Side-chain replacements in a nanobody designed against an RloB domain-containing protein

The target was an RloB domain-containing protein from Bacteroidales.

Target sequence: MRKRKISKKKEPRTVFLVICEGETEREYVEILKLWYRLPVVIKTRVSGNKINQRLVDQYIYELGLDKDDDYRVFFVYDADIKDIVHRLKCMQGTLILSNPCIELWFMLHSKKFGKVCDSASIVKELKSSDTVWTNYQKGQFSYDQSKFLMTHTNKASENASKLRWPDNPSTNMSVFIDSLESVKKY

Starting nanobody sequence: EVQLVESGGGLVQPGGSLTLSCAASGFTVGIISMAWYRQAPGKKRELVAGIRVNGFKTYADSVKGRFTISRDNAKNSVYLQMNSLRAEDTAVYYCAAASPTYRPYNIEYYWGQGTLVTVSS

Folding the sequences together gives this model.
């Protein structure tokens, strides 16, 4: 008598827990999530300045994950708060830092940039870098802005690769993009 | 144990060509961004070329059009084809891998030992 072996209902999916400093980072990750059709589950959280290992463990528990599950933790933060960066360096997970802020990463989709600059100046420079950014507002993206980001990621990665991470200015956001691409299975 | 072993350096005349090789072990080169860096004596290390997981290639402006990075996943190796070499290309060339890790600090860069390229008549 042949007994049919039923595999588990589906293969385990890799889970990316992406802990963002603020809503701008979260919204960008949500754009990536919609654009990439991957066998990876992306769960976002906004933790701000109160990030610590206990909060991360609470997020893992809320997701029903244990230490034996296949998951990865990412921290997507600006590099302008030194105490927060120091704390994140002591935690389990991959640190994705944009110095001074994530708007540098958005601007690198339009052009090269290498001058030491504060966050306010980066936002101003972003708005003048391409007409798609003229009406940029933190925490939200128009459809055209989302499409622009998704169609210029390689240019942004090239421009970022010429900067010295983690100095001002720099970003390693391309590491998060590469991590998404490394889990493709099809 | 992650290892990167460079080879192919040497003495070459201006206008000449060399191919550098980087054999990787302890990981699969296709899942990590790979790069070539170089460092001349008394100067800081600089990016020469990189190849992302998706295959997208980047080059320093000083080498664009002369150098080509490539990856062979079957041989777990990364290459740098260097053409039209100039005296200013003289440096120790390093293979590097930017590995996303679960370590607290950041992305660890794994480096090879380097291979010397000398461009001199």

Every structure and every verdict on binding came from computation, not measurement.

The first variant combined Y59D in the nanobody's CDR2 with N106L in CDR3. Y59 had grazed the target's E158 and K162, and N106 its W165. Against the target, the pair made for a worse predicted binder. The variant could not be placed reliably, and such faint original contacts did not explain the loss.

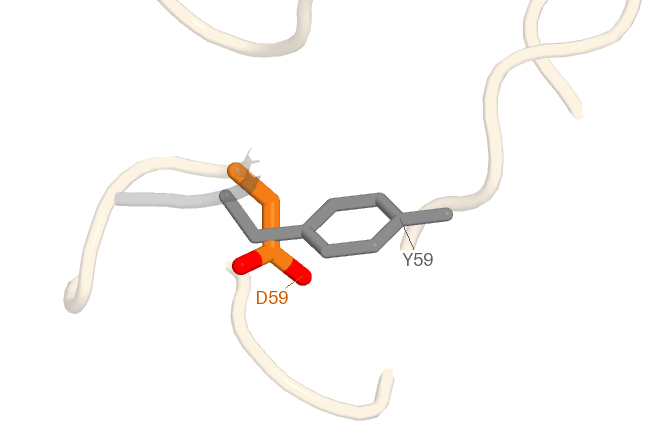
Y59D, with the old side chain gray and the new one orange; target residues, blue in other close-ups, are too distant to be drawn. Throughout, dashed lines are the polar contacts of just the one model drawn; some don't hold up in repeat predictions, and the text doesn't count them.

N54G in CDR2 came with Y102F in CDR3. N54 had hydrogen-bonded to the target's N154 and rested against its E181, while Y102 had brushed target residues 71–73, Q92 and G93. In silico, these replacements lowered affinity, leaving no dependable pose. Glycine lacks the hydrogen-bonding amide side chain, a plausible cause, although Y102F may have contributed.

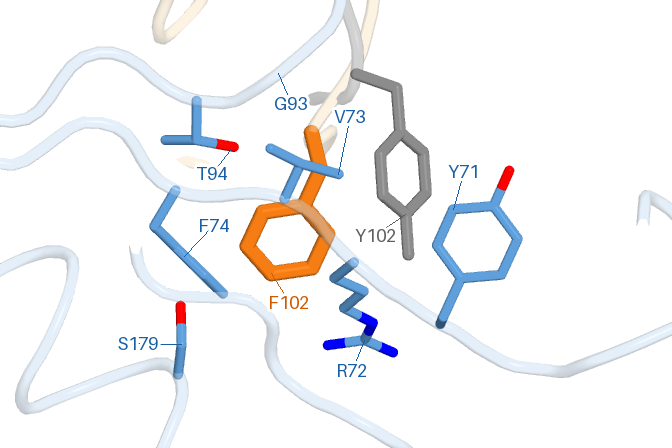
Y102F among target residues including Y71, R72, V73 and G93.

P104W replaced a CDR3 proline that had lain against the target's K89. In the model, it rendered the binder no more or less sticky, and it was not kept. The tryptophan only skimmed the target's M91, G93 and T94, and the binder's V53 lost its packing on target S182. The larger ring apparently found no pocket to fill.

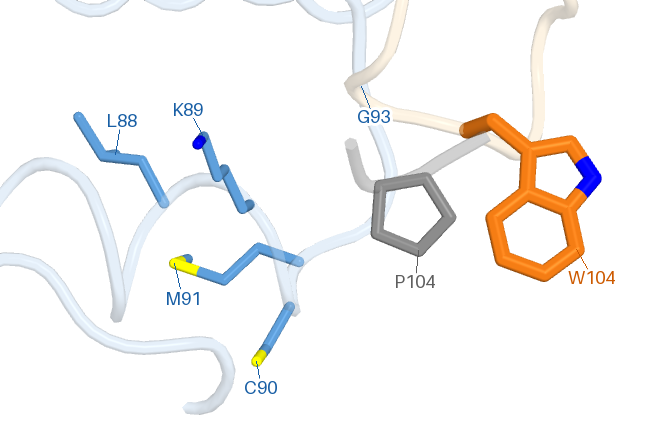
P104W beside target residues L88 to M91 and G93.

R52Q changed a CDR2 arginine that had engaged three target residues: D178 through a salt bridge, N154 through a hydrogen bond and S157 through packing. What it produced was weaker predicted binding, with no trustworthy pose. Glutamine is shorter and neutral, so arginine's reach and its pairing with the aspartate probably both mattered.

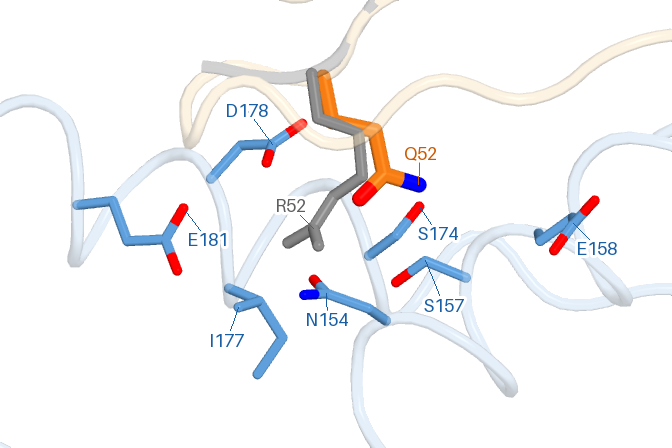
R52Q laid onto the earlier pose, with target residues including N154, S157 and D178.

The next variant joined T58R in CDR2 to R103F in CDR3. T58 had packed against the target's E158, and R103 had scarcely reached its G93. Together they made for a worse modelled binder with no settled position. Arginine might have seemed a natural partner for the glutamate, but no benefit emerged, and neither replacement could be blamed individually.

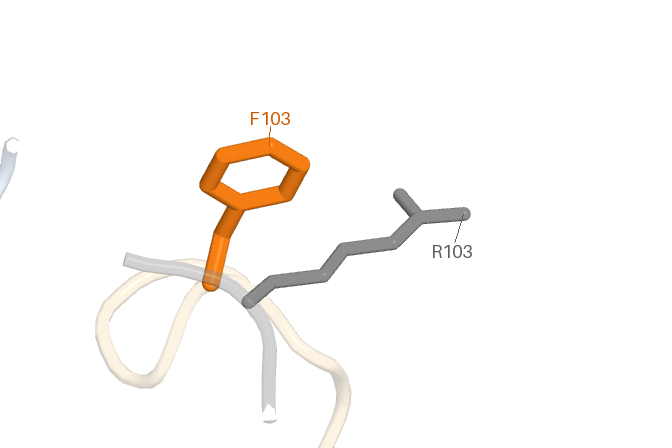
R103F, with no target residue near enough to be drawn.

Y59H was paired with P100L. Y59 had lightly touched the target's E158 and K162, while P100, in CDR3, had sat against its V175. Computed affinity fell, and no reliable complex emerged. Leucine preserves hydrophobicity but releases proline's backbone constraint, which may have unsettled the loop; loss of the tyrosine was also a possible cause.

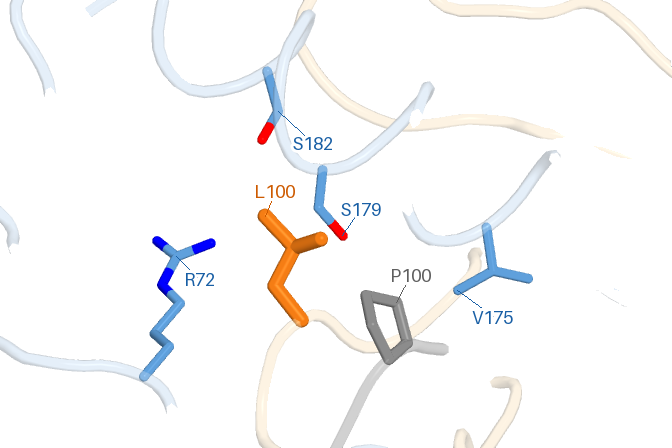
P100L near target residues R72, V175, S179 and S182.

V53Y in CDR2 accompanied Y105Q in CDR3. V53 had nestled against the target's D178, E181 and S182, and Y105 against its K89. The replacements rendered the binder less sticky in the prediction, and its placement was uncertain. Tyrosine may have been too bulky so close to the target helix, though the ring removed at position 105 confounded that reading.

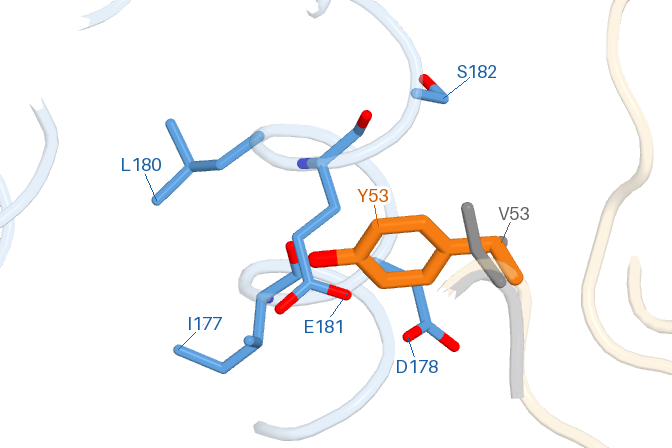
V53Y laid onto the earlier pose, with target residues including D178, E181 and S182.

F56R and P104E introduced opposite charges. F56, in CDR2, had leaned on the target's N154 and E158, and P104 on its K89. What they produced was weaker modelled binding, without a credible pose. Each charge nominally complemented a target neighbour, but exposed salt bridges often repay little of the packing they displace, which may have applied here.

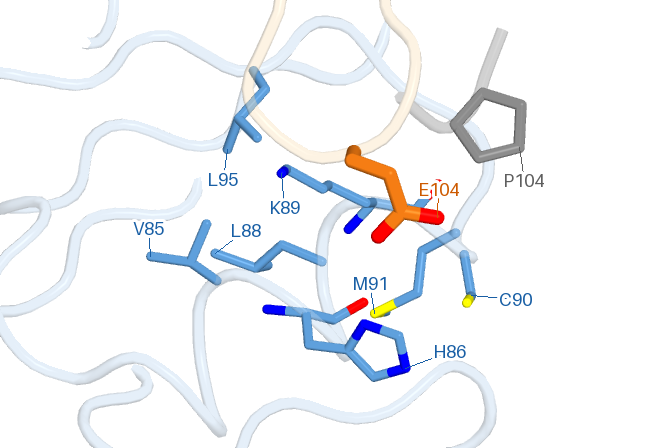
P104E laid onto the earlier pose, with target residues including L88, K89 and M91.

N54S and Y102W altered the asparagine bonded to the target's N154 and the tyrosine lying loosely near its R72 and G93. The combination made for a worse predicted binder that could not be positioned with confidence. Serine can form hydrogen bonds but may have been too short here, and the tryptophan's share was unknown. The starting sequence remained the best design so far.

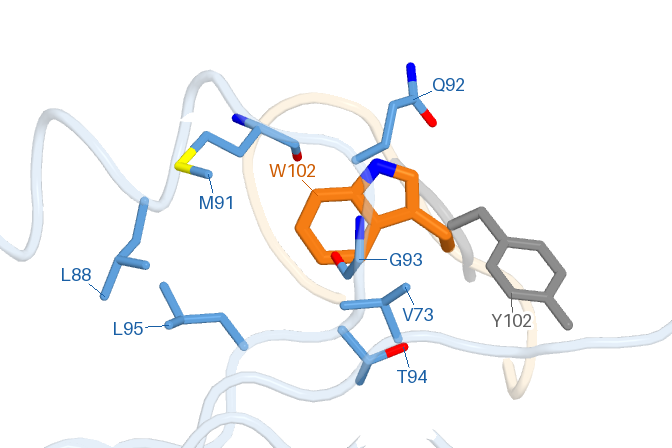
Y102W laid onto the earlier pose, with target residues including V73, Q92 and G93.

S33A in CDR1 was combined with T101R in CDR3. S33 had hydrogen-bonded to the target's D178, and T101 had grazed its G93 and T94. In silico, the pair raised affinity, and this became the best design so far. A33 hardly touched D178, R101 found no steady partner, and the binder's Y105 left the target's K89, but the backbone of its V53 gained a hydrogen bond to D178. Removing the serine hydroxyl may have freed the aspartate for that bond, although neither replacement was tested alone.

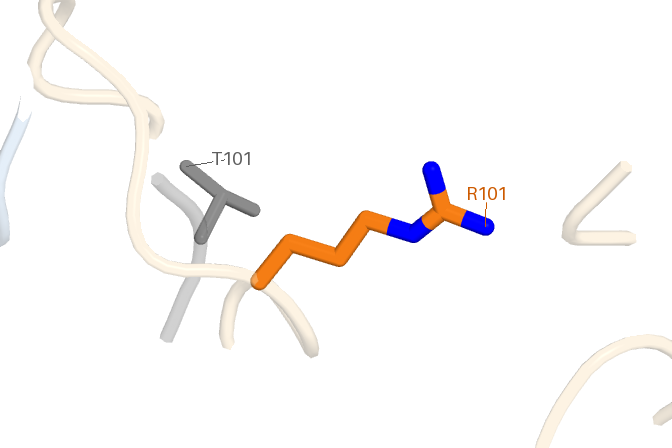
T101R, with no target residue near enough to be drawn.

On this new background, Y105D and N106V changed adjacent CDR3 residues. Y105 now had no stable contact, whereas N106 rested on the target's L95. They rendered the modelled binder far less sticky, with no dependable pose. A new negative charge beside a β-branched residue might have distorted the loop, but the contacts did not account for so large a loss.

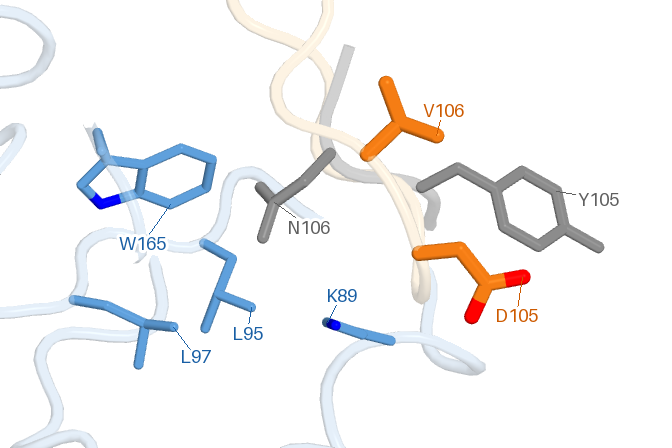
N106V and Y105D laid onto the earlier pose, with target residues K89, L95, L97 and W165.

F56M was tried with Y102W. In the best design so far, F56 packed against the target's N154 and Y102 against its R72. What the pair produced was far weaker predicted binding, and the complex was ill defined. Flexible methionine may have substituted poorly for a flat ring, or tryptophan may have crowded CDR3.

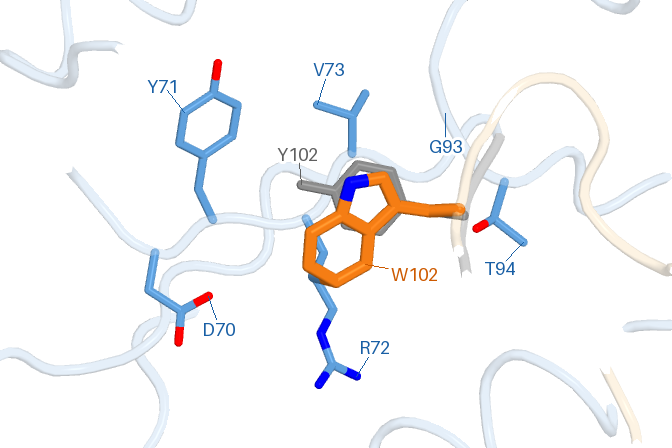
Y102W near target residues D70 to V73, G93 and T94.

G30V in CDR1 came with R52Y. G30 had no lasting contact, while R52 still held the target's N154, S157 and D178. Against the target, these made for a far worse computed binder with no reliable placement. As with R52Q, losing the salt bridge was a likely cause, although valine could also have strained CDR1.

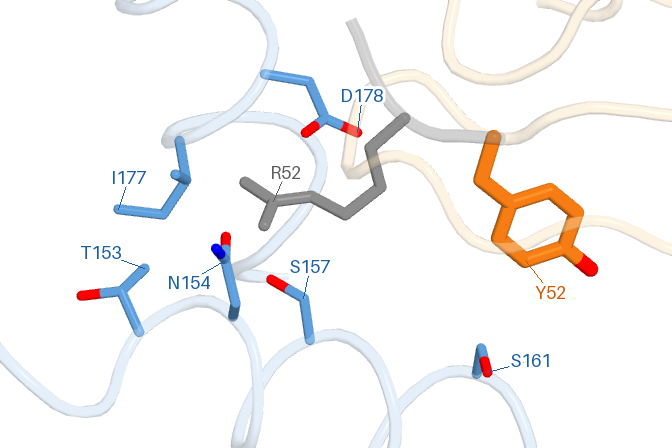
R52Y among target residues including N154, S157 and D178.

F56W and Y105F exchanged aromatic residues, the first lying against the target's N154 and the second lacking a steady partner. Predicted affinity was about the same, and neither replacement was kept. W56 retained the packing and added a hydrogen bond to the target's E158, while F105 stayed unengaged. The binder's I31 gained packing on target S182, but its D61 lost a salt bridge to target K162, so gains and losses may have cancelled.

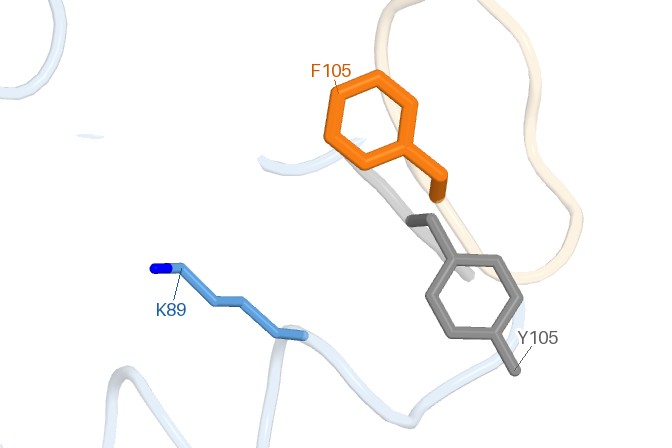
Y105F with target residue K89.

N54K alone replaced the asparagine that bonded to the target's N154 and lay against its E181. In the model, it rendered the binder far less sticky, and no convincing pose remained. Despite the nearby glutamate, lysine's charge was apparently no substitute for a compact amide, consistent with the glycine and serine variants.

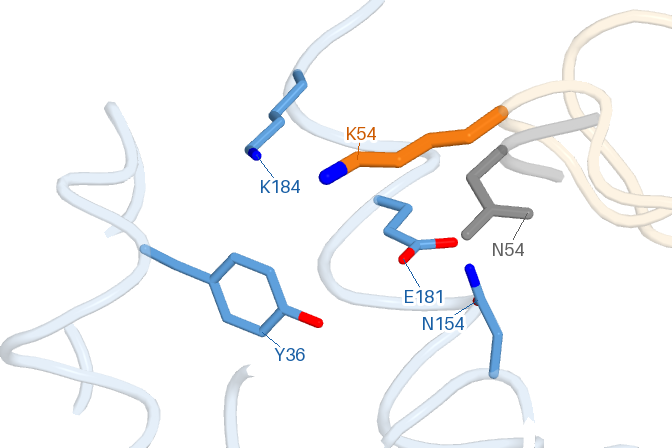
N54K with target residues Y36, N154, E181 and K184.

T58Y, also made alone, enlarged the CDR2 residue resting on the target's E158. What it produced was tighter predicted binding, and it joined S33A and T101R in the best design so far. Y58 lay across both E158 and S161 of the target, and the binder's framework residue D61 gained a salt bridge to target K112. The broad ring probably covered more of the helix than threonine could, with a flat, rigid surface that the earlier arginine may not have matched.

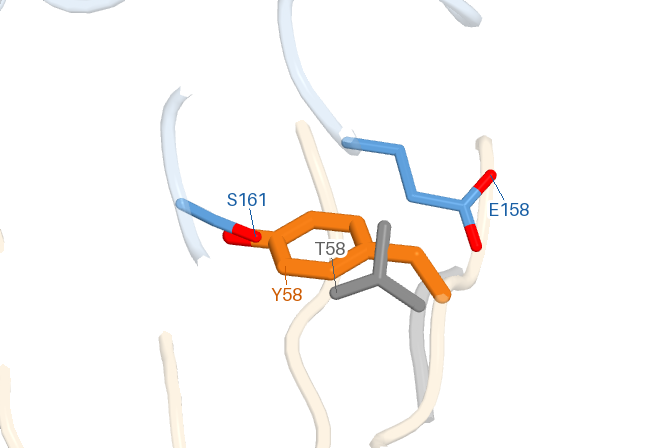
T58Y with target residues E158 and S161.

I31T in CDR1 and V53A in CDR2 shortened two hydrophobic side chains. I31 had brushed the target's S182, while V53 had packed against its D178, E181 and S182 and made the backbone bond to D178. The pair made for a worse predicted binder and was dropped. T31 reached the target's Y186, but A53 kept only the contact with E181, which the binder's N54 lost. Alanine was probably too small to seat CDR2, though its effect was not isolated.

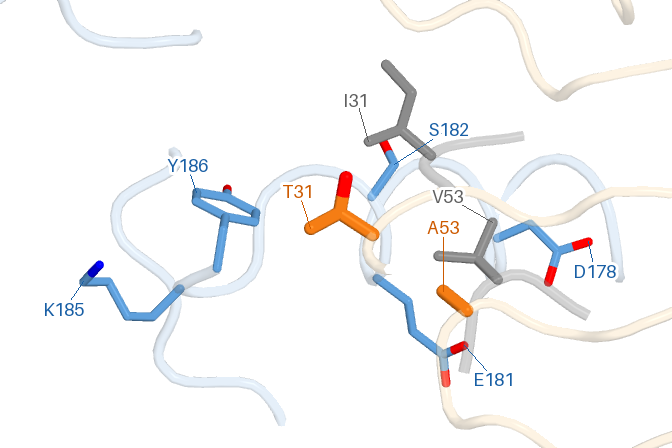
V53A and I31T with target residues D178, E181, S182, K185 and Y186.

F56Y was combined with Y102P. F56 had rested on the target's N154, and Y102 now only skimmed its Q92, G93 and T94. In silico, affinity rose, and both replacements were kept. Y56 preserved the packing and hydrogen-bonded to the target's E158, while P102 had no steady contact. The pose shifted, letting the binder's G30 and V53 form backbone hydrogen bonds to target K185, against which V53 also packed. Since W56 had bonded to E158 without a net gain, stiffening of CDR3 by proline may have contributed, but the two effects could not be separated.

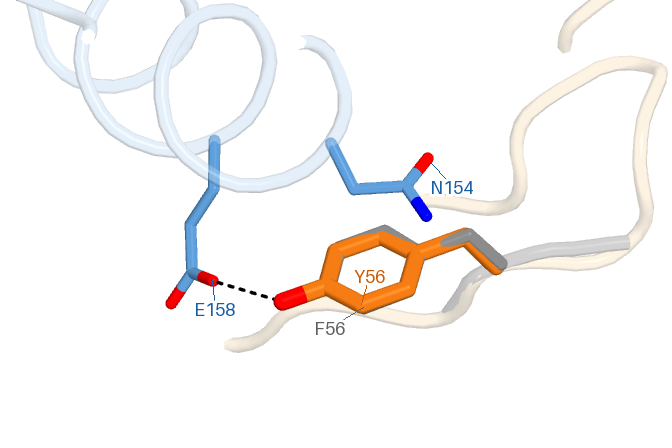
F56Y with target residues N154 and E158.

This variant, carrying S33A, F56Y, T58Y, T101R and Y102P, was the best overall. It was predicted to bind far better than the starting design, with moderate confidence in the modelled interface.

Final nanobody sequence: EVQLVESGGGLVQPGGSLTLSCAASGFTVGIIAMAWYRQAPGKKRELVAGIRVNGYKYYADSVKGRFTISRDNAKNSVYLQMNSLRAEDTAVYYCAAASPRPRPYNIEYYWGQGTLVTVSS

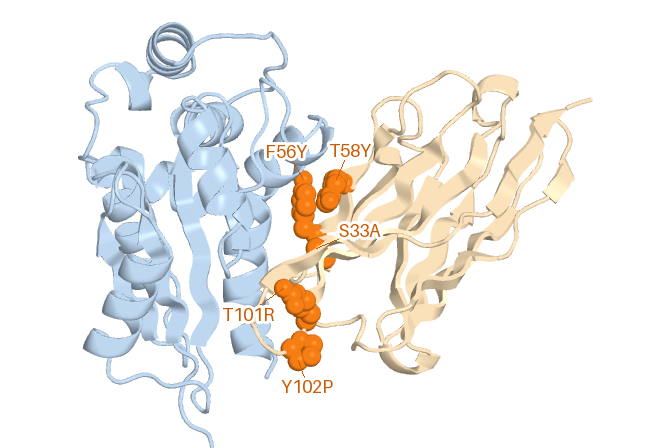
The whole final complex, with the target pale blue, the binder pale orange and the side chains that differ from the start as orange spheres.

The predictions favored a binder whose CDR2 lay against the target helices bearing N154 to S161 and D178 to K185. On the binder, they preferred arginine at 52 to pair with the target's D178 and E181, a medium-sized valine at 53, and asparagine at 54 to bond to target N154. Aromatic rings suited positions 56 and 58, with tyrosines engaging the target's E158, although only T58Y improved the prediction in isolation. The framework's D61 and K64 added salt bridges alongside.

Alanine at 33, arginine at 101 and proline at 102 were favored only as members of pairs, and made little direct contact. The predictions disfavored replacing R52 or N54 and, less certainly because the changes were paired, resizing V53, removing the ring at 56, or altering Y59 or N106. No variant that placed a new charge at a position touching an opposite charge on the target improved predicted binding; close packing and well-placed hydrogen bonds appeared to matter more.